Designing a minibinder against a Methylomonas carboxypeptidase regulatory-like domain

An arginine flanked by an isoleucine and a lysine sits at the centre of the binding site on the target, a carboxypeptidase regulatory-like domain-containing protein from Methylomonas. A 94-residue minibinder lays a strand alongside the one that carries this arginine and brings a helix over its side chain.

Target sequence: MKLFHLAFMLPWIAYSFSAIADPAPLQPQIQGDVTFVSGGIGGDERDALQAVRADYNLSLLFSMQGTGEYFSDVAVRINDAKNQTVLDTVSDGPMLFAKLKPGRYRISAAHEGQEIRKTVTVDNKHRSPLSFTWPGD

Starting binder: SPTERAKDRVFDRVSRVLVERFGISEEAFSMPFIPRPEERALTVIVTIEQGDVEYRFKFRYRLEGRVSGPAEIAVRNGSRAYAERILREIVDAL

Structure prediction before any mutation:
Amino acid sequence: MKLFHLAFMLPWIAYSFSAIADPAPLQPQIQGDVTFVSGGIGGDERDALQAVRADYNLSLLFSMQGTGEYFSDVAVRINDAKNQTVLDTVSDGPMLFAKLKPGRYRISAAHEGQEIRKTVTVDNKHRSPLSFTWPGD
Amino acid sequence: SPTERAKDRVFDRVSRVLVERFGISEEAFSMPFIPRPEERALTVIVTIEQGDVEYRFKFRYRLEGRVSGPAEIAVRNGSRAYAERILREIVDAL
């Protein structure tokens, strides 16, 4: 019976499943009235994002011109028509989906000191992705 | 900051020209900004995409509120004369 207690320590050490790379669960986030989700590093994250795409009325894609290189750490700011910030976050990967109230918005995406600005009108209908492509200068 | 105010001013004025003077959809254009702190300026790129037609303008904008130096125009599948007219109206608005 005493050897049995020593065996418990060995299985517990083997339980250091910290090496199990569970992809971070795709979890919607909320900032004020905006629900959003980001990611798309790896096929599993892209599949998870596509599975929930219809829940969102804004879809952002981030890439490098010419290479299609994946971007992480894209700073995203979205301002409404009154120039009030409704979303200010850092994307977890090359894709960010958001659910916005219908209206006119200014979107800023910044990566490594280069900012791209676009204006978009959002409605409740499903829409094509809005691409931000850095020129590689 | 002066840089952020300059970006706001350029984006607002150029967007207004493109939409009101040329009827270009807001979703058809974007503006990359590249800071030039040693010059107290921005490099501004205006990209317009309409189907297979692309116009690109690149110019320097000093933070004190003016375009400086030469501007560049690139046209793909479009009219150079139309692009030159767009650039003239952009510069006049800044």

The arginine is target R117. Binder E4, K7, D8 and F11 meet it from the first helix, while M31 and F33 in the binder's first strand make backbone hydrogen bonds with target R117 and E115. All structures here are computer predictions, and all outcomes are calculated from their interfaces rather than measured. Each design applies its edits to the running best, initially the starting binder.

Q: Is E26F+E27Q bad news for predicted binding?

A: Yes, predicted binding suffers badly. In the starting binder, these loop glutamates form salt bridges, E26 with target R104 and E27 with target R127. The variant cannot be placed reliably on the target, so its contacts are unknown. Removing negative charge beside a basic surface is a plausible cause, but neither edit can be blamed alone.

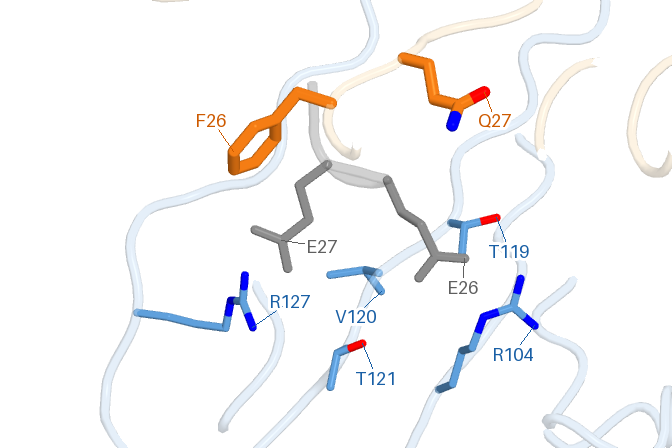
E26F+E27Q is overlaid on the starting pose, with old side chains gray, new ones orange, and target R104, T119, V120, T121 and R127 blue. Only one of the repeated predictions is pictured each time, with dashes for its possible hydrogen bonds; the text counts only contacts that most of the models share.

Q: Which direction does modelled binding move with E4R?

A: Downward. Binder E4, in the first helix, pairs with target R117, although it also lies near the like-charged target E115. The new arginine finds no lasting partner, which suggests that reversing the charge gives up an attraction and gains nothing.

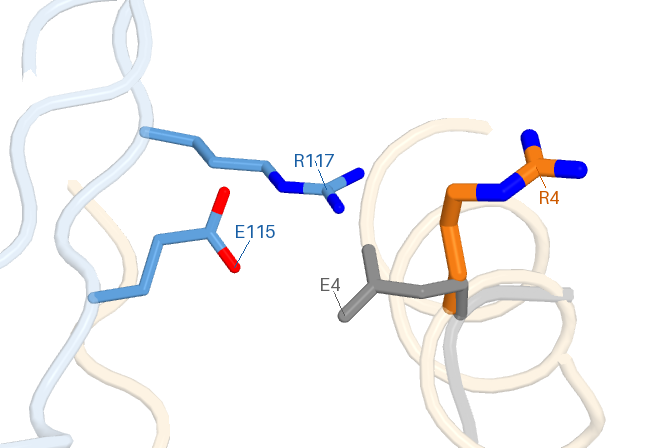
E4R is shown with target E115 and R117.

Q: What's the verdict on I45L+K58M?

A: Unfavourable, with weaker predicted binding. Position 45, in the binder's second strand, grazes target P135 as either isoleucine or leucine. K58, in the third strand, has a marginal contact with target D137 that methionine lacks. Such faint contacts do not readily explain the decline.

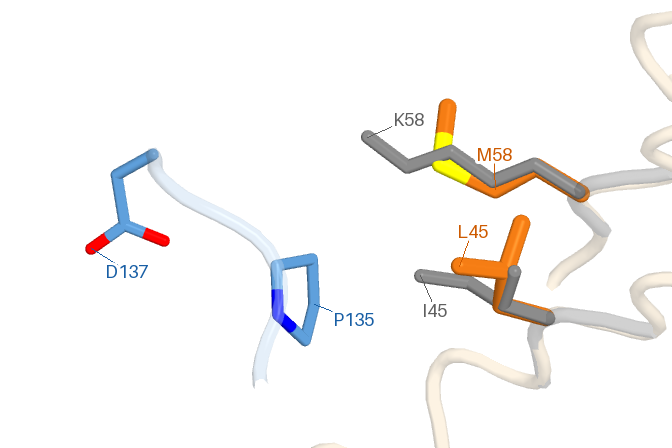
I45L+K58M is shown with target P135 and D137.

Q: Compared with the running best, does the A83G design have improved predicted binding?

A: No, it is on a par. Position 83 lies in the binder's second helix, where neither residue engages the target. Glycine tends to destabilise helices, but no cost appears at this interface. The edit is not kept.

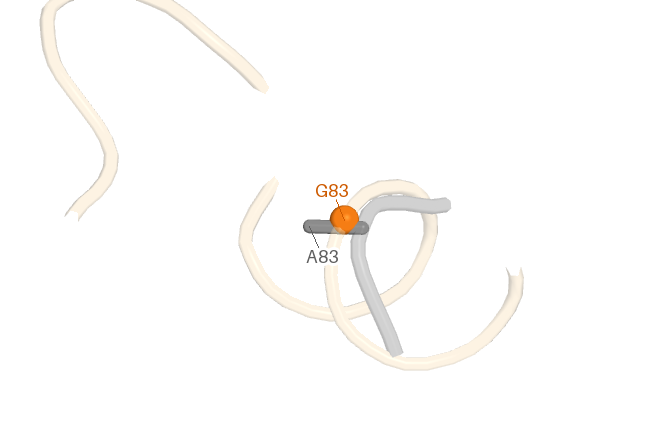
A83G is shown with no target residue near enough to draw.

Q: How does S79D alter the computed interaction between binder and target?

A: It leaves the interaction essentially unaltered. This binder loop position is away from the target before and after, so the added negative charge has no partner there. The starting binder remains the running best.

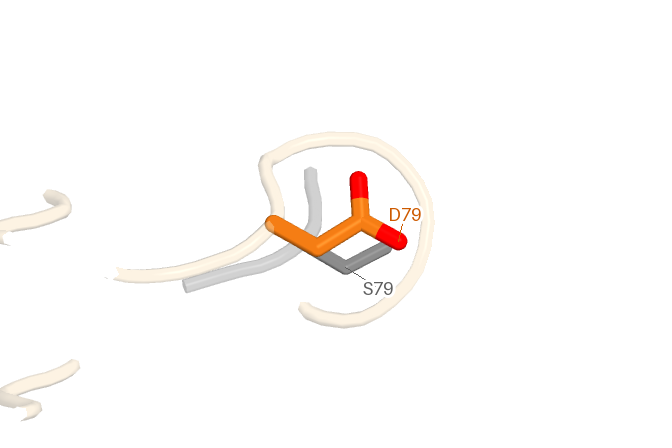
S79D is shown with no target residue in range.

Q: Tighter or looser predicted binding after E4D+E27H?

A: Much looser. Aspartate shortens the helix side chain that reaches target R117. Histidine replaces the loop glutamate that rests against target V120, hydrogen-bonds to the backbone of target T121 and pairs with target R127. No dependable bound arrangement emerges. Both designs that replace E27 so far share this result, which points toward that glutamate, though each carries another edit.

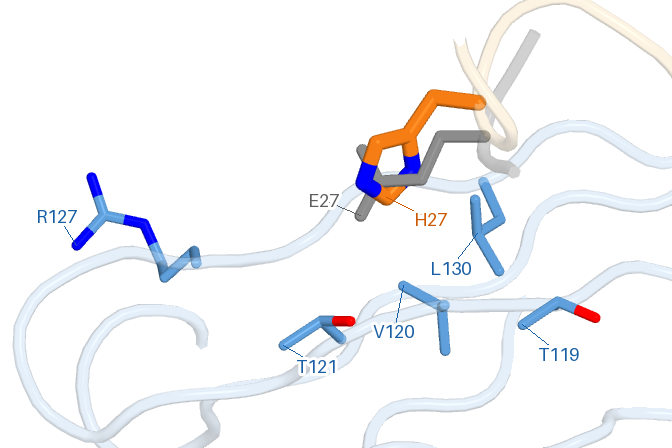
E27H is shown with target T119, V120, T121, R127 and L130.

Q: Is D12P+F29L bad news for predicted binding?

A: No, good news: predicted binding rises, and this design becomes the running best. Proline in the first helix gives up the salt bridge from D12 to target R106. In the first strand, F29 only brushes target K118, and leucine brushes both that residue and target R117. Binder E27 also gains a hydrogen bond to target T121. A small shift in how the binder sits may be responsible, but the two edits cannot be separated.

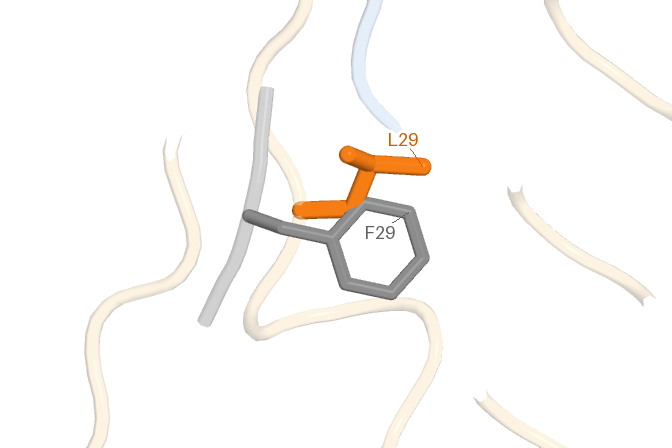
F29L is shown with no target residue close enough to include.

Q: Which direction does modelled binding move with P32L?

A: Sharply upward. Proline, in the binder's first strand, contacts only target I116, whereas leucine lies against target Q114, I116 and P135. Binder I34 also settles against target Q114. Leucine probably covers this largely nonpolar patch more fully, and its backbone suits a strand better than proline's. The running best now carries D12P+F29L+P32L.

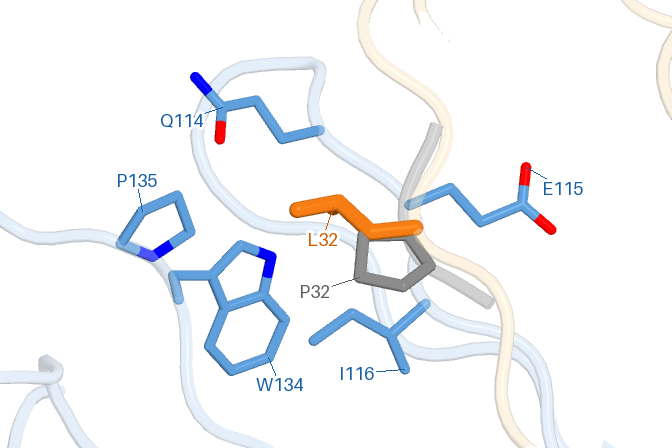
P32L is shown with target Q114, E115, I116, W134 and P135.

Q: What's the verdict on S30A?

A: Neutral, with predicted binding about the same. Serine and alanine both lean on target K118 from the binder's first strand, so the hydroxyl seems to add little. S30 stays.

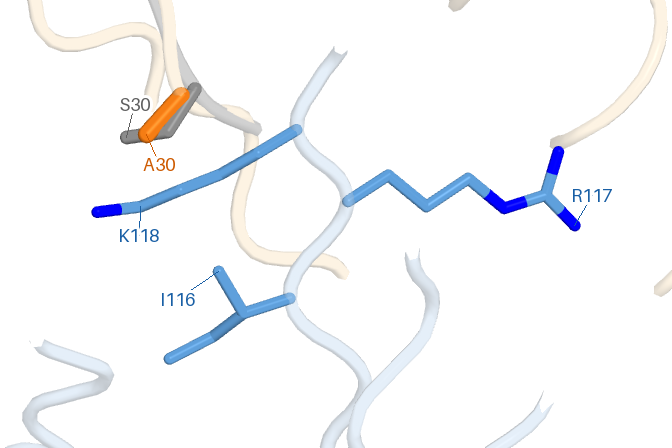
S30A is shown with target I116, R117 and K118.

Q: Compared with the running best, does the F11L+I34E design have improved predicted binding?

A: No, it declines steeply. From the first helix, F11 spreads across target R106, R117 and K118, and the smaller leucine no longer reaches K118. Glutamate at strand position 34 keeps contact with target Q114 and adds a hydrogen bond to it. Elsewhere, binder K7 comes near the like-charged target R117, and binder E27 loses its bridge to target R127. The missing ring is a reasonable suspect, though it is not tested alone.

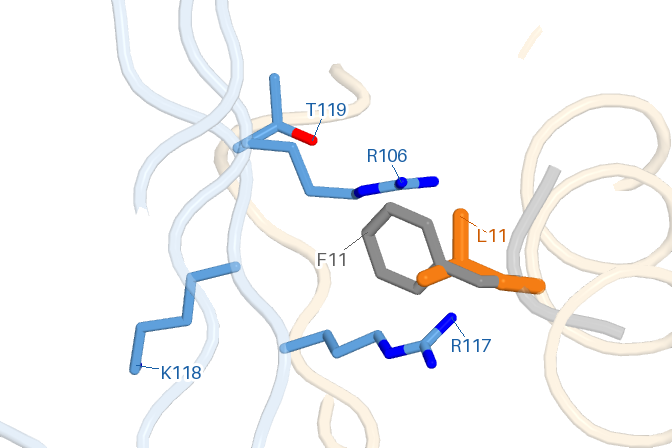
F11L is shown with target R106, R117, K118 and T119.

Q: How does E26Q+M31I alter the computed interaction?

A: It changes little, and neither edit is kept. Glutamine in the binder's loop still rests on target T119 but gives up the salt bridge to target R104, which therefore looks dispensable. Strand position 31 bonds to target R117 through its backbone, which isoleucine does just as methionine does.

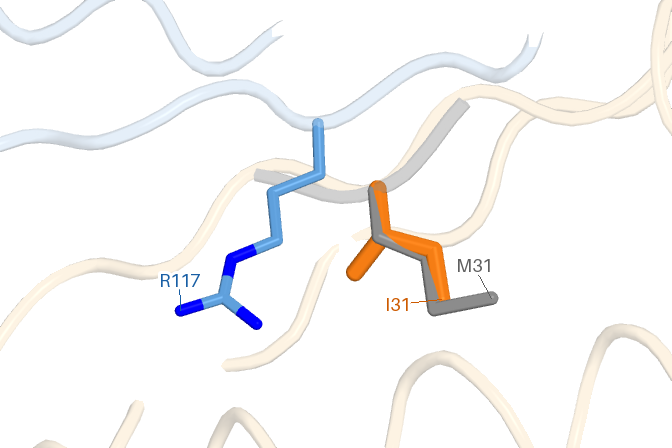
M31I is shown with target R117.

Q: Tighter or looser predicted binding after L32E?

A: Far looser. Glutamate at this strand position keeps leucine's contact with target I116 but loses those with target Q114 and P135. The bridge from binder E27 to target R127 also disappears. A carboxylate is costly to pull out of water and probably makes a poor partner for this nonpolar patch.

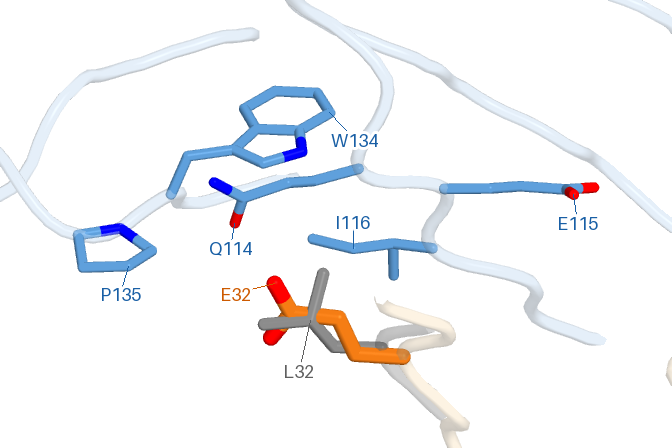
L32E is shown with target Q114, E115, I116, W134 and P135.

Q: Is F11L+I34H bad news for predicted binding?

A: Yes, predicted binding suffers. Leucine in the helix retains target R117 but lets go of target R106 and K118. Histidine in the strand still meets target Q114, while binder L32 loses that contact. Again binder K7 approaches target R117 and binder E27 parts from target R127, though it now rests against target T121. Two declines sharing F11L strengthen the inference that a broad aromatic ring suits the long stems of these basic side chains.

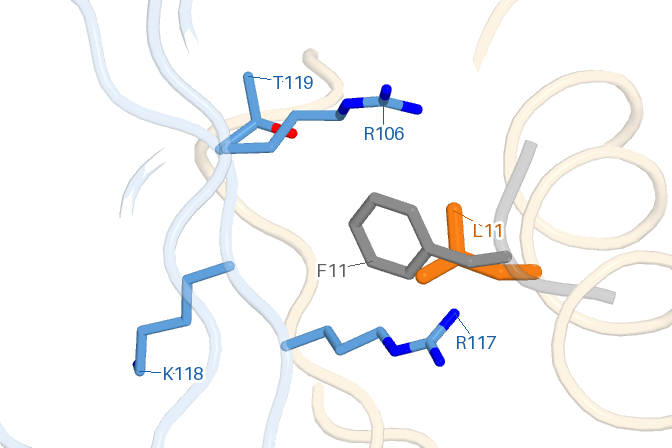
F11L is shown among target R106, R117, K118 and T119.

Q: Which direction does modelled binding move with L32F?

A: Sharply downward. Phenylalanine reaches target Q114, I116 and P135 just as leucine does, and the only contact lost is between binder I34 and target Q114. That hardly accounts for so large a drop. Perhaps the bulky, rigid ring fits less snugly and displaces the strand, in which case shape matters here as well as hydrophobicity.

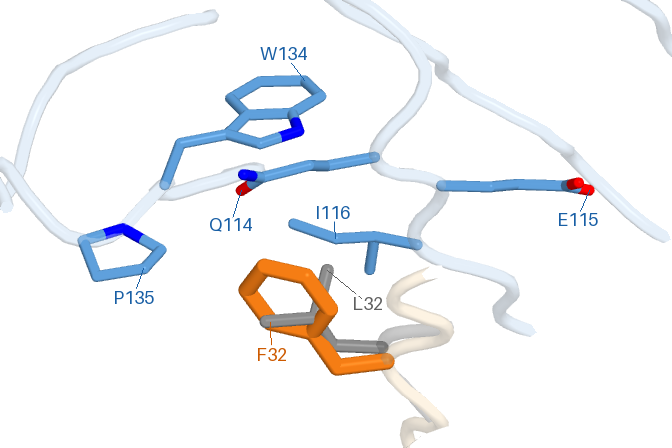
L32F is shown with target Q114, E115, I116, W134 and P135.

Q: What's the verdict on K7R?

A: Neutral, as predicted binding hardly moves. Arginine keeps this helix position's salt bridge to target E115 and lies more closely against it, but also nears the positive target R117. The bridges from binder E4 to target R117 and from binder E27 to target R127 vanish, as does E4's repulsion with target E115. Gains and losses may cancel, and K7 stays.

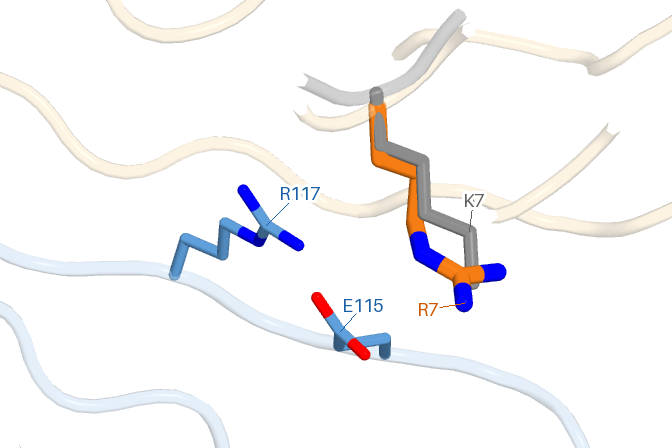
K7R is shown with target E115 and R117.

Q: Compared with the running best, does the I34D design have improved predicted binding?

A: No, it is about level, so I34 stays. Aspartate preserves the strand's contact with target Q114 and adds a hydrogen bond, while binder L32 loses touch with that glutamine. Tolerance of an acid here hints that F11L is the more harmful half of F11L+I34E, although aspartate and glutamate need not behave alike.

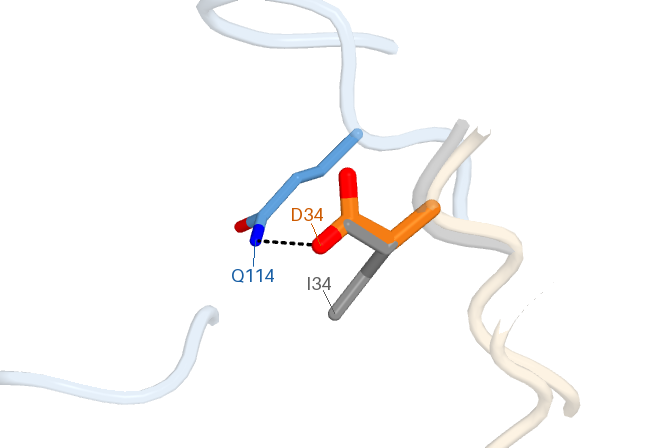
I34D is shown with target Q114.

Q: How does F33R alter the computed interaction?

A: The interaction is greatly diminished. F33, in the first strand, bonds to the backbone of target E115 and lays its ring against target R117. Arginine keeps both contacts and adds a salt bridge to E115, but puts positive charge beside R117, which loses its bridges to binder E4 and D8. New links from binder E26 to target R106 and T119 do not make up for it. Disrupted pairing around the central arginine is the likely cause.

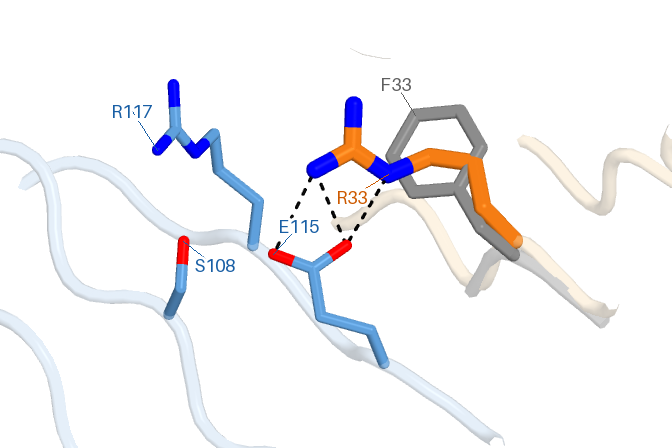
F33R is shown with target S108, E115 and R117.

Q: Tighter or looser predicted binding after D8W+E26N?

A: Looser. Tryptophan in the first helix trades D8's salt bridge with target R117 for contact with target N83 and R106. Asparagine in the loop stays against target T119 but loses the bridge to target R104, and binder E27 separates from target R127. Since E26Q+M31I tolerates a neutral residue at 26, losing D8 is the likelier cause, though that is unproven.

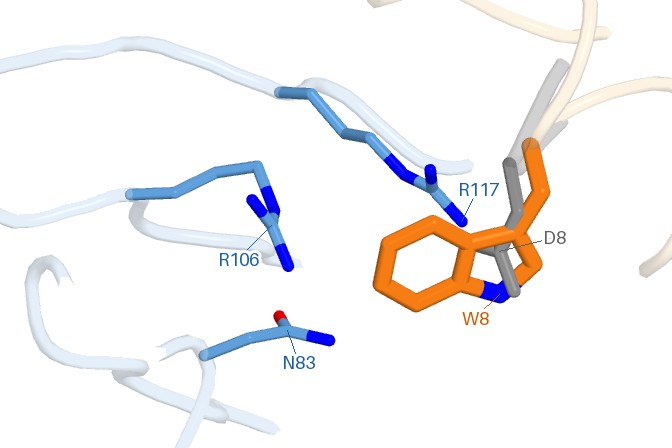
D8W is shown with target N83, R106 and R117.

The best design overall carries D12P+F29L+P32L. It is predicted to bind far better than the starting binder, and its interface is modelled with confidence.

Final binder: SPTERAKDRVFPRVSRVLVERFGISEEALSMLFIPRPEERALTVIVTIEQGDVEYRFKFRYRLEGRVSGPAEIAVRNGSRAYAERILREIVDAL

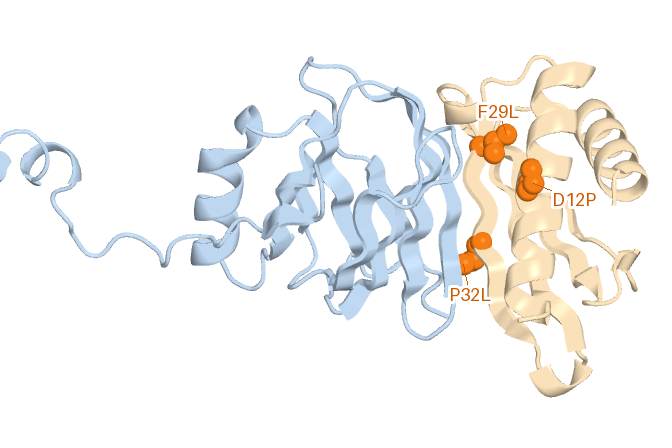
The whole final complex is shown with the target pale blue, the binder pale orange and the side chains that differ from the start as orange spheres.

Against this target, the predictions favour a binder strand whose positions 31 and 33 pair with the backbone of target R117 and E115. Between them, position 32 does best with a medium-sized aliphatic side chain against target Q114, I116 and P135: leucine far outperforms proline, glutamate and phenylalanine. Around target R117, they favour aromatic rings at binder positions 11 and 33 and acids at 4 and 8. Glutamate at binder position 27, facing target V120, T121 and R127, also looks worth keeping, although the evidence for 8, 11 and 27 comes from paired edits. Binder P12 and L29 are likewise supported only together.

The predictions leave more freedom at binder positions 7, 26, 30, 31 and 34, and at the distant 79 and 83, at least for the replacements that come out level. They argue against arginine at 4 or 33, a smaller side chain at 11, and an acid or a bulky ring at 32.